The site on this target, a pyridoxamine 5'-phosphate oxidase N-terminal domain-containing protein, poses a problem of mixed chemistry. Greasy side chains on strands and a helix lie among charged groups and loops with exposed backbone, so a nanobody has to cover the nonpolar parts without burying polar ones unpaired. Every structure and effect described here comes from a prediction, not a measurement.

The target: MMTMKMNVEIQDMINENIVHLATTSNDGKPNVVPVGGIRAMSESELLIVDVLFDKTKRNLLENPNVAIAVEVLGKGAPRGYQLKGRATIFTSGEIFEEAEKMVERMAEEMRKRGSGHHPSLTVKSAVHIDVEEIYSTVRQKKEN

The starting nanobody: EVQLVESGGGLVQAGGSLRLSCVASGITNGLLLMAWYRQPPGNERDWVATIAGFFTFYADSVKGRFTVSRDNAKNTLYLQMNSLEPEDTATYYCWDFLRDIWGQGTLVTVSS

Folding the sequences together gives this model.
Amino acid sequence: MMTMKMNVEIQDMINENIVHLATTSNDGKPNVVPVGGIRAMSESELLIVDVLFDKTKRNLLENPNVAIAVEVLGKGAPRGYQLKGRATIFTSGEIFEEAEKMVERMAEEMRKRGSGHHPSLTVKSAVHIDVEEIYSTVRQKKEN
Amino acid sequence: EVQLVESGGGLVQAGGSLRLSCVASGITNGLLLMAWYRQPPGNERDWVATIAGFFTFYADSVKGRFTVSRDNAKNTLYLQMNSLEPEDTATYYCWDFLRDIWGQGTLVTVSS
């Protein structure tokens, strides 16, 4: 089933799990990276923090089309979704400031867990994704 | 259930090396945001090293001597500890940021 909005389950999966981000060059060369610095901003918007993107960033500069895969496997029925959309890169403004807040929160959580000067990461850009389609990627097994 | 299990601790003479492992079970999508902490006997827990994506960060006291790494195919986080000093004696813990879970710890004792 295809939809354009993330329900609460999908938003929680995005916020609580490592996801995989797929990008492509204009000549069709794909790249896939794991991403932990991601948050659902609304039913149709995702924000990814770019701290160390290289090939992913090069792809996004020429081709805004992206896909995100998120899965949870474990007790109960497996769940998985692919989200497709278009990315916009921000280096200033409110969206960029939200990415900076995400990184600072990570550093604060690290400092709460032990003494020491855990540095904050420097955000290079914020990758905002307008989600255009969502579908389940995991078939439910037939009951025996 | 997601669990972290540290291993590789032991007794070592000053100047020696150890490699700690932190094996994650119940995780299917890798170890992206992880950290090592240590608690010296009778003292507060200290931050040691963090791996966040491709970035690594180190406490000043271990910089140049310790290296954090991961093998996502094995769901394992490593801490390579070289040039060990008696002040490195502690129980070492791995911590998963996204899941907020800890391992049980592994004891490292560095004798002079």
């Amino acid at each position: 089933m295809m939809t354009m909005k993330m329900n609460v389950e999908i938003q929680d999966m995005i916020n609580e799990n490592i996801v995989h981000l797929a990008t492509t060059s204009n000549d069709g060369k794909p790249n896939v990276v794991p991403v932990g610095g991601i948050r659902a901003m609304s039913e149709s918007e995702l924000l990814i923090v770019d701290v160390l993107f290289d090939k992913t960033k090069r792809n996004l500069l020429e081709n805004p089309n992206v896909a995100i895969a998120v899965e949870v496997l474990g007790k109960g029925a497996p769940r998985g979704y692919q989200l497709k959309g278009r990315a916009t890169i921000f280096t200033s403004g409110e969206i960029f400031e939200e990415a900076e807040k995400m990184v600072e929160r990570m550093a604060e959580e690290m400092r709460k867990r032990g003494s020491g000067h855990h540095p904050s990461l420097t955000v290079k850009s914020a990758v905002h994704i307008d989600v255009e389609e969502i579908y389940s990627t995991v078939r439910q097994k037939k009951e025996n | 259930e997601v669990q972290l299990v540290e291993s590789g601790g032991g007794l070592v003479q000053a100047g020696g090396s150890l490699r700690l492992s932190c094996v994650a079970s119940g995780i299917t999508n890798g170890l992206l945001l992880m950290a090592w902490y240590r608690q010296p006997p009778g003292n507060e827990r200290d931050w040691v090293a963090t791996i966040a994506g491709f970035f690594t960060f180190y406490a000043d006291s271990v910089k140049g001597r310790f290296t954090v790494s991961r093998d996502n195919a094995k769901n394992t986080l490593y801490l390579q500890m070289n040039s060990l000093e008696p002040e490195d004696t502690a129980t070492y813990y791995c911590w998963d940021f996204l899941r907020d879970i800890w391992g049980q710890g592994t004891l490292v004792t560095v004798s002079s």

Numbering is sequential along each chain and follows no antibody scheme. At the outset, the binder's CDR1 lies by target I18 and L73, its CDR2 covers a patch including V51, L52 and L121, and its CDR3 rests on the helix bearing M106, M110 and R113. Framework residues meet the target loop around S115.

The first candidate makes two changes, L33F in CDR1 and F57W in CDR2, and the predicted effect is negative. Binder L33 touches target M106, a contact the phenylalanine does not keep. W57 still reaches target P119 and L121 but misses H118, and neighboring F55 loses L121. The larger rings seem to fit less well, though either could be responsible.

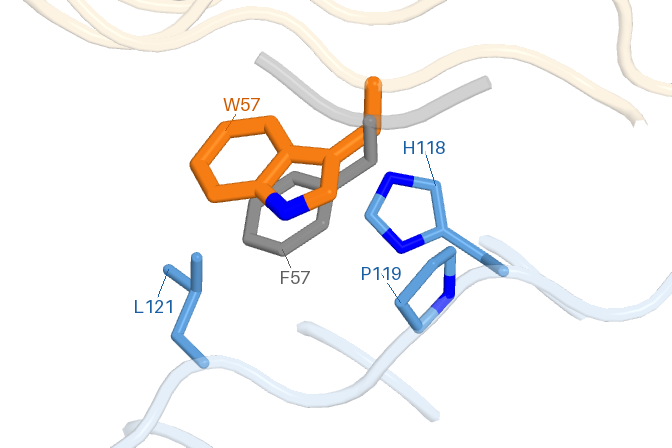
F57W beside target H118, P119 and L121, with the old side chain gray, the new one orange and target residues blue. Throughout, dashed lines are the polar contacts of just the one model drawn; some don't hold up in repeat predictions, and the text doesn't count them.

T50V, A52K, F54S and F55R, all in CDR2, together score far below the starting design. No reliable complex emerges, so only the old contacts can guide us. Binder T50 hydrogen-bonds to target H118, which valine cannot do, and F54 and F55 cover target L52, where serine and arginine are presumably poor substitutes.

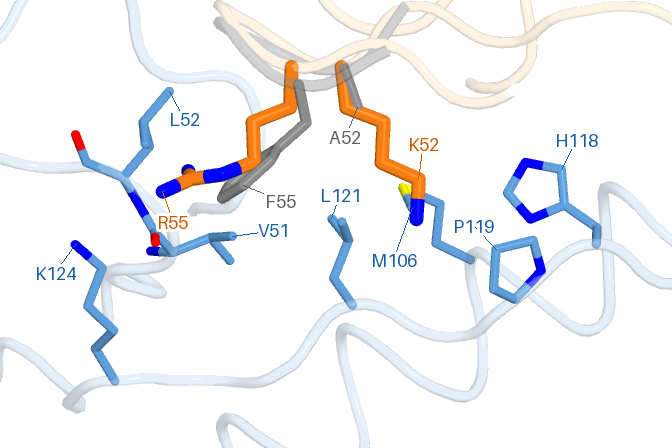
F55R and A52K laid onto the earlier design's pose, near target V51, L52, M106 and L121.

A candidate with T50D, F54Y and F55L is predicted to bind much more weakly, and its placement is uncertain. The ring replacements are conservative, but a new hydroxyl near target L52, a smaller side chain over V51 and L121, or a carboxylate against H118 could each disturb a close fit.

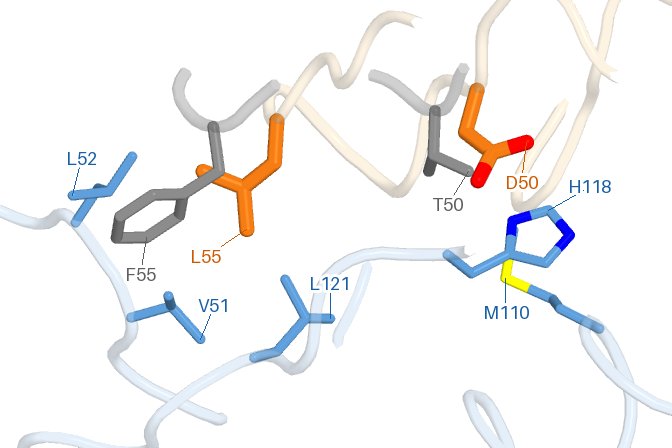
T50D and F55L with target V51, L52, M110, H118 and L121.

The combination of N29S in CDR1 with F54G and F57D in CDR2 is strongly disfavored by the calculation, which finds no convincing arrangement. Binder N29 had bonded to the backbone of target I18. The likelier cost is stripping away two rings, one from target L52 and one from H118, P119 and L121.

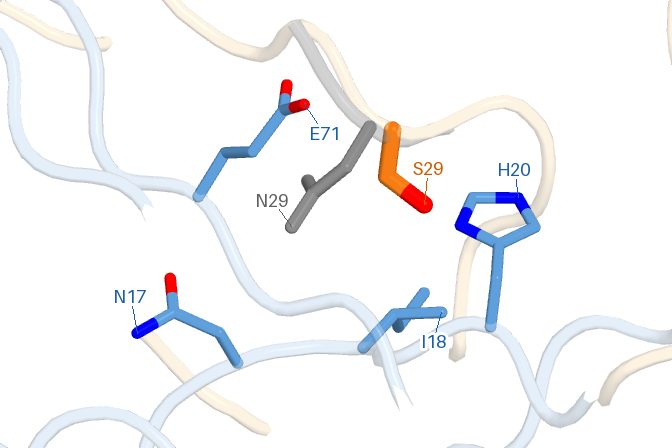
N29S with target N17, I18, H20 and E71.

For G53L in CDR2 with F97Y in CDR3, the predicted effect is positive. Leucine reaches target P34, where glycine offered no side chain. Y97 keeps the old ring's contacts with target M106, E109 and M110, and binder L33 now touches M110 too. Added nonpolar coverage is a plausible reason, though the changes are not separated. Both are carried forward in the best design so far.

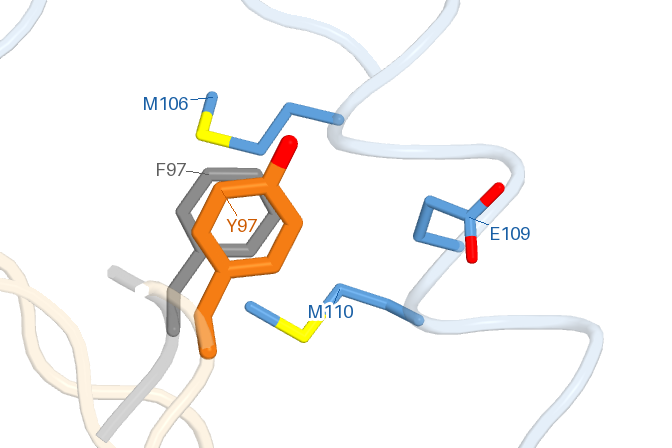
F97Y against target M106, E109 and M110.

On that background, T28I, L33N and F55I are predicted to be severely damaging. Before the changes, binder T28 lies against target L73 and G74, L33 against M106 and M110, and F55 against V51, L52 and L121. Three footholds are altered at once, and without a trustworthy structure the cause stays open.

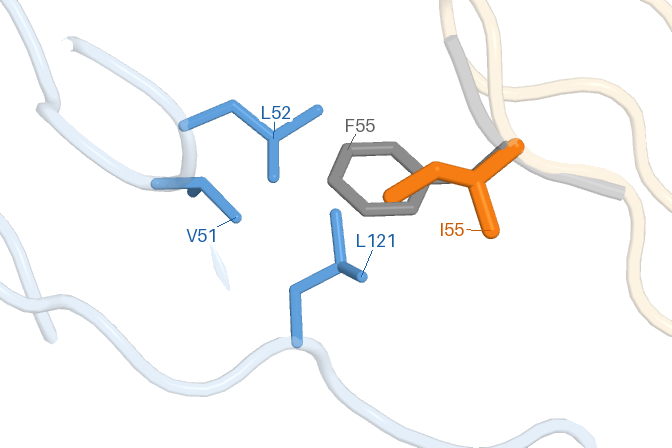
F55I laid onto the earlier design's pose, with target V51, L52 and L121.

F57Q with Y97L scores far below the best design so far. The nanobody docks differently: Q57 hydrogen-bonds to target N17 and the E16 backbone, and L97 only grazes I18. The rings they replace sat on target H118, P119 and L121 and on the methionine-bearing helix, and may help to fix the orientation.

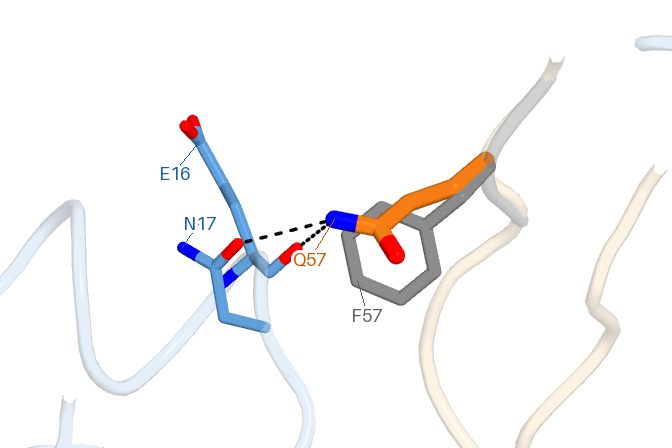
F57Q near target E16 and N17, with the old binder laid onto the new pose.

I27T and N29S in CDR1, with L98N in CDR3, are predicted to be tolerated, with essentially no change. Binder S29 trades a contact with target I18 for a hydrogen bond to N17. Position 27 makes no lasting contact either way, and position 98 still only skims target N15 and E16. The changes are not kept.

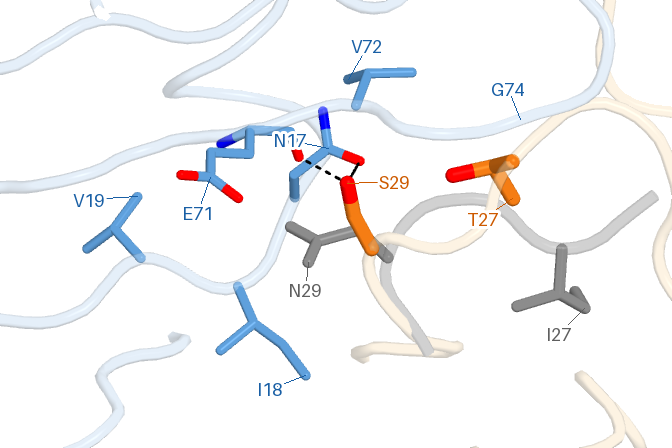
N29S and I27T near target N17, I18, E71 and V72.

A candidate carrying L32P, T50I, F55I and F57W is strongly disfavored, and its docking is unresolved. Proline may distort CDR1 where binder L32 meets target I18 and G36. Isoleucine at 50 cannot keep the side-chain hydrogen bond to target H118, and both rings over L121 are altered as well.

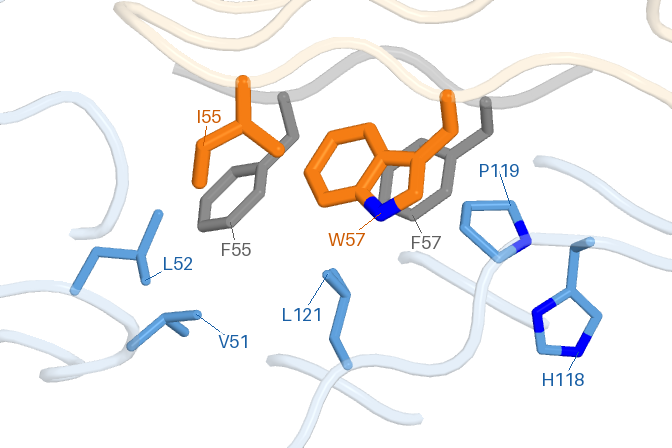
F57W and F55I with target V51, L52, H118, P119 and L121.

With T28I, N29S, L32A and L98N, the nanobody is predicted to bind more tightly. Binder I28 keeps the contacts with target L73 and G74, while A32 withdraws almost entirely from I18 and G36. S29 hydrogen-bonds to target N17, and N98 to R39. Unchanged binder R99 now bonds to N17 and the E16 backbone, although E44 loses its bond to target S115. N29S and L98N made no difference alongside I27T, so the smaller residue at 32 or the isoleucine at 28 may let this polar edge settle. All four changes are carried forward.

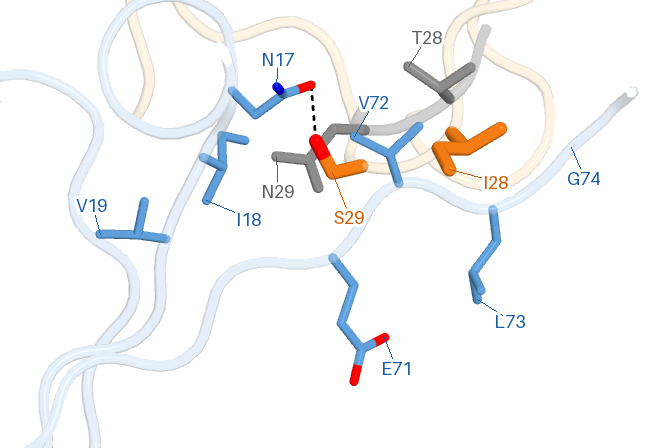
N29S and T28I with target N17, I18, E71, L73 and G74.

L53D, F54L and F55L in CDR2, plus D100E in CDR3, have a large negative predicted effect and leave no dependable model of the complex. Aspartate brings a charge to where binder L53 meets nonpolar target I18, P34 and V35, and two adjacent rings shrink. Glutamate retains the charge that pairs D100 with target R113, but has a different reach.

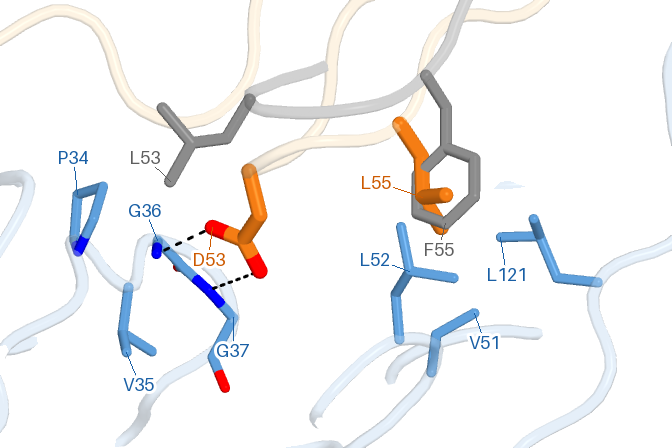
L53D and F55L with target P34, V35, V51, L52 and L121.

I27T, A52F and F57D together score below the best design so far. There are new contacts, from binder T27 to target G74 and K75 and from F52 to G36, G37 and L121. But D57 keeps only P119 of the ring's partners, binder I28 comes away from L73 and G74, and L33 from M110. The losses apparently outweigh the gains.

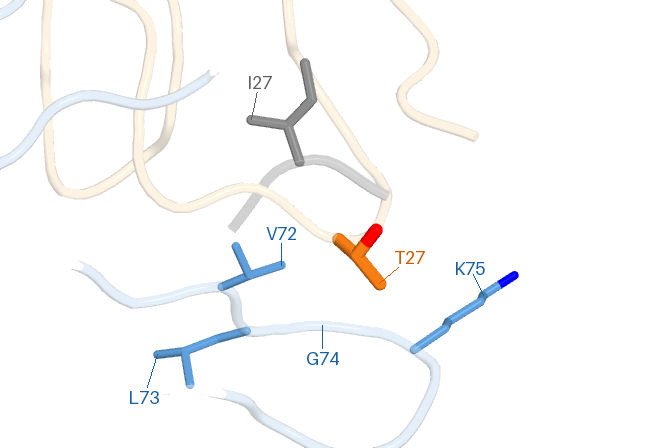
I27T with target V72, L73, G74 and K75.

Pairing A52F with F55I leaves the prediction about level, and neither is kept. Binder F52 again reaches target G36, G37 and L121, and I55 covers the same V51, L52 and L121 as the ring did. Meanwhile binder F54 slips off target L52, and Y97 off M110. Since A52F is accommodated here, suspicion for the preceding loss shifts toward F57D.

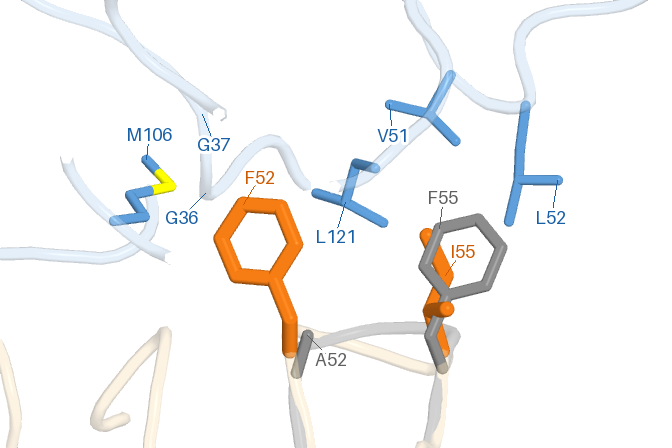
F55I and A52F with target G36, G37, V51, L52 and L121.

The set I28V, G30L, L53Y and R99W is disfavored by the calculation. Binder L30 gains contact with target N17, but V28 no longer reaches L73 and G74, and Y53 keeps I18 while losing P34 and V35. W99 forfeits the arginine's bonds to target E16 and N17, and binder S29 lets go of N17 too. Both nonpolar fit and polar pairing appear to suffer.

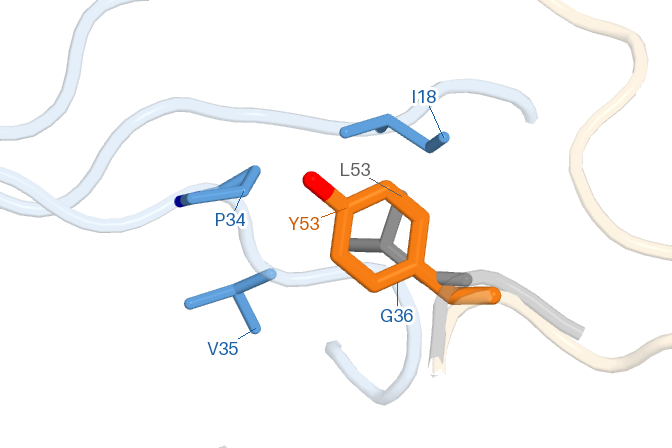
L53Y with target I18, P34, V35 and G36.

I27T, L33N and F55I are predicted to be advantageous, and all three enter the best design so far. Binder T27 touches target V72, and I55 retains the ring's partners. N33 hydrogen-bonds to the backbone of target G36 while staying against M106. CDR1 also rearranges: I28 gives up its packing against L73 and G74, and S29 exchanges its earlier N17 bond for backbone-mediated bonds to N17, I18 and E71. L33N and F55I fared very badly with T28I before, yet all three now coexist, so their effect seems to depend on the surrounding residues.

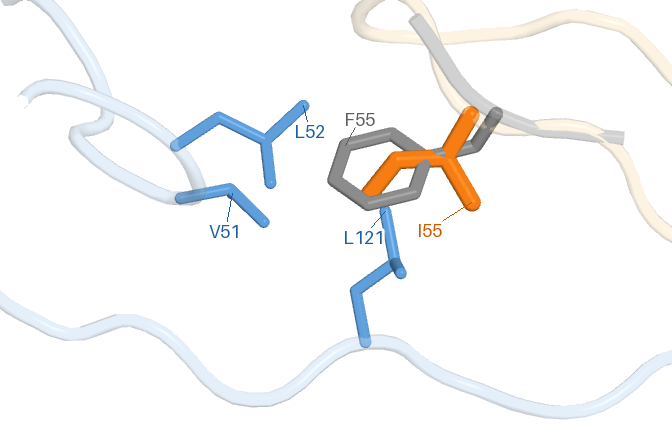
F55I against target V51, L52 and L121.

Reverting two positions with T27I and S29N, and adding R99D, gives a candidate predicted to bind more weakly. Binder I27 still touches target V72, but N29 keeps only the bond to the E71 backbone. D99 loses the arginine's hydrogen bonds and sets a negative charge beside target E16, which is probably repulsive.

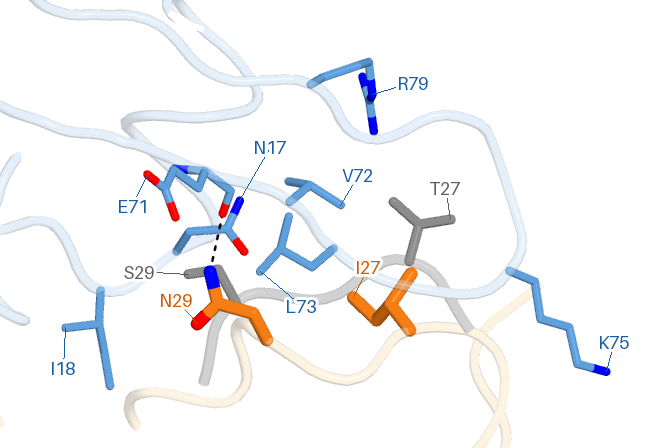
S29N and T27I with target N17, I18, E71 and V72.

T27I, S29G, F54W and D100L score far below the best design so far, with no credible binding mode. Glycine may loosen the stretch of CDR1 bonded to target N17, I18 and E71, and tryptophan may crowd P34 and V35. Leucine cannot form the salt bridge from binder position 100 to target R113.

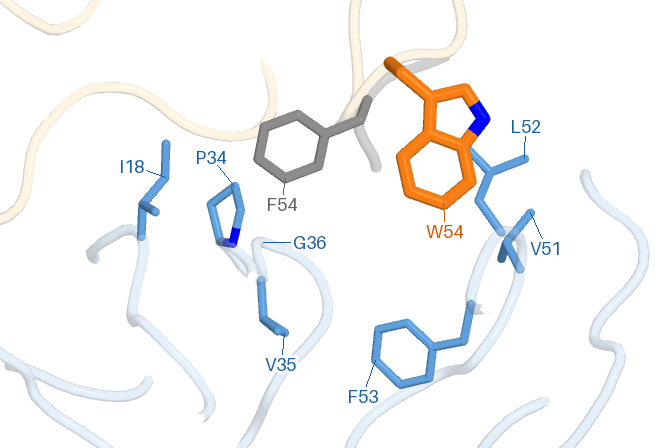
F54W laid onto the earlier design's pose, near target I18, P34, V35 and L52.

For L31I, F54L and D100F, the predicted effect is strongly negative, and the complex is again poorly defined. Binder L31 only brushes target I18, so the more likely culprits are the loss of the ring over P34 and V35 and of the charge paired with R113.

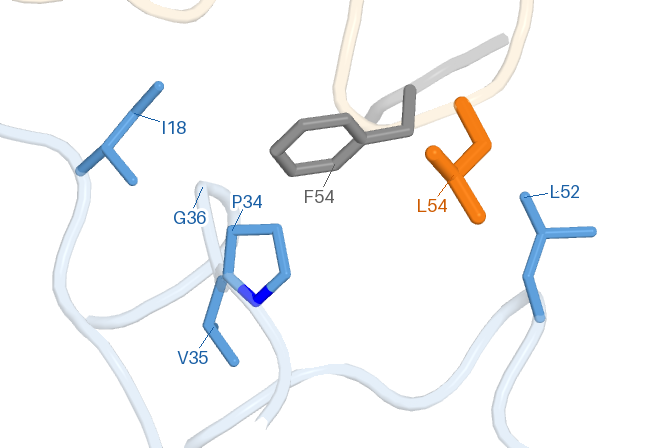
F54L laid onto the earlier design's pose, near target I18, P34, V35 and L52.

The best design overall carries I27T, T28I, N29S, L32A, L33N, G53L, F55I, F97Y and L98N. It scores far above the start, and its interface is modelled with confidence.

Its sequence: EVQLVESGGGLVQAGGSLRLSCVASGTISGLANMAWYRQPPGNERDWVATIALFITFYADSVKGRFTVSRDNAKNTLYLQMNSLEPEDTATYYCWDYNRDIWGQGTLVTVSS

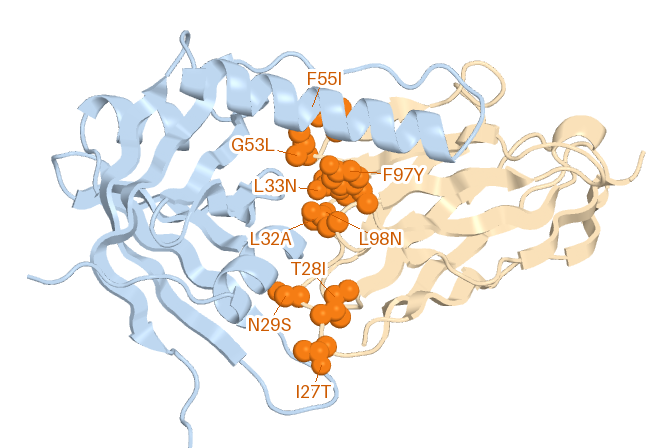
The final complex, with the target pale blue, the binder pale orange and side chains that differ from the start as orange spheres.

The predictions favor a nonpolar CDR2 of the right shape. That means phenylalanine at binder position 54 over target P34 and V35, phenylalanine at 57 over H118, P119 and L121, and T50 hydrogen-bonded to H118. Every candidate altering one of these three loses ground, though always with other changes present. Leucine suits 53, which ends up against target M106 and L121, and isoleucine can serve at 55 over V51, L52 and L121.

On the target helix, the favored design has aromatic W95 and Y97 against the methionines and E109, with D100 paired to R113. Framework Y37, R45 and W47 bond to target backbone between M110 and S115; like W95, they are never varied. Along the polar edge, the predictions favor S29 nestled by target N17, I18 and E71, N33 bonded to the G36 backbone, and N98 and R99 engaging N15 through N17, with a small residue at 32.

They argue against charges or shrunken side chains in the nonpolar patch beyond what position 55 allows, against an acid facing target E16, and against leaving R113 unpaired. Extra bulk brings no dependable predicted gain, and a change that is disfavored in one combination can be favored once its neighbors differ.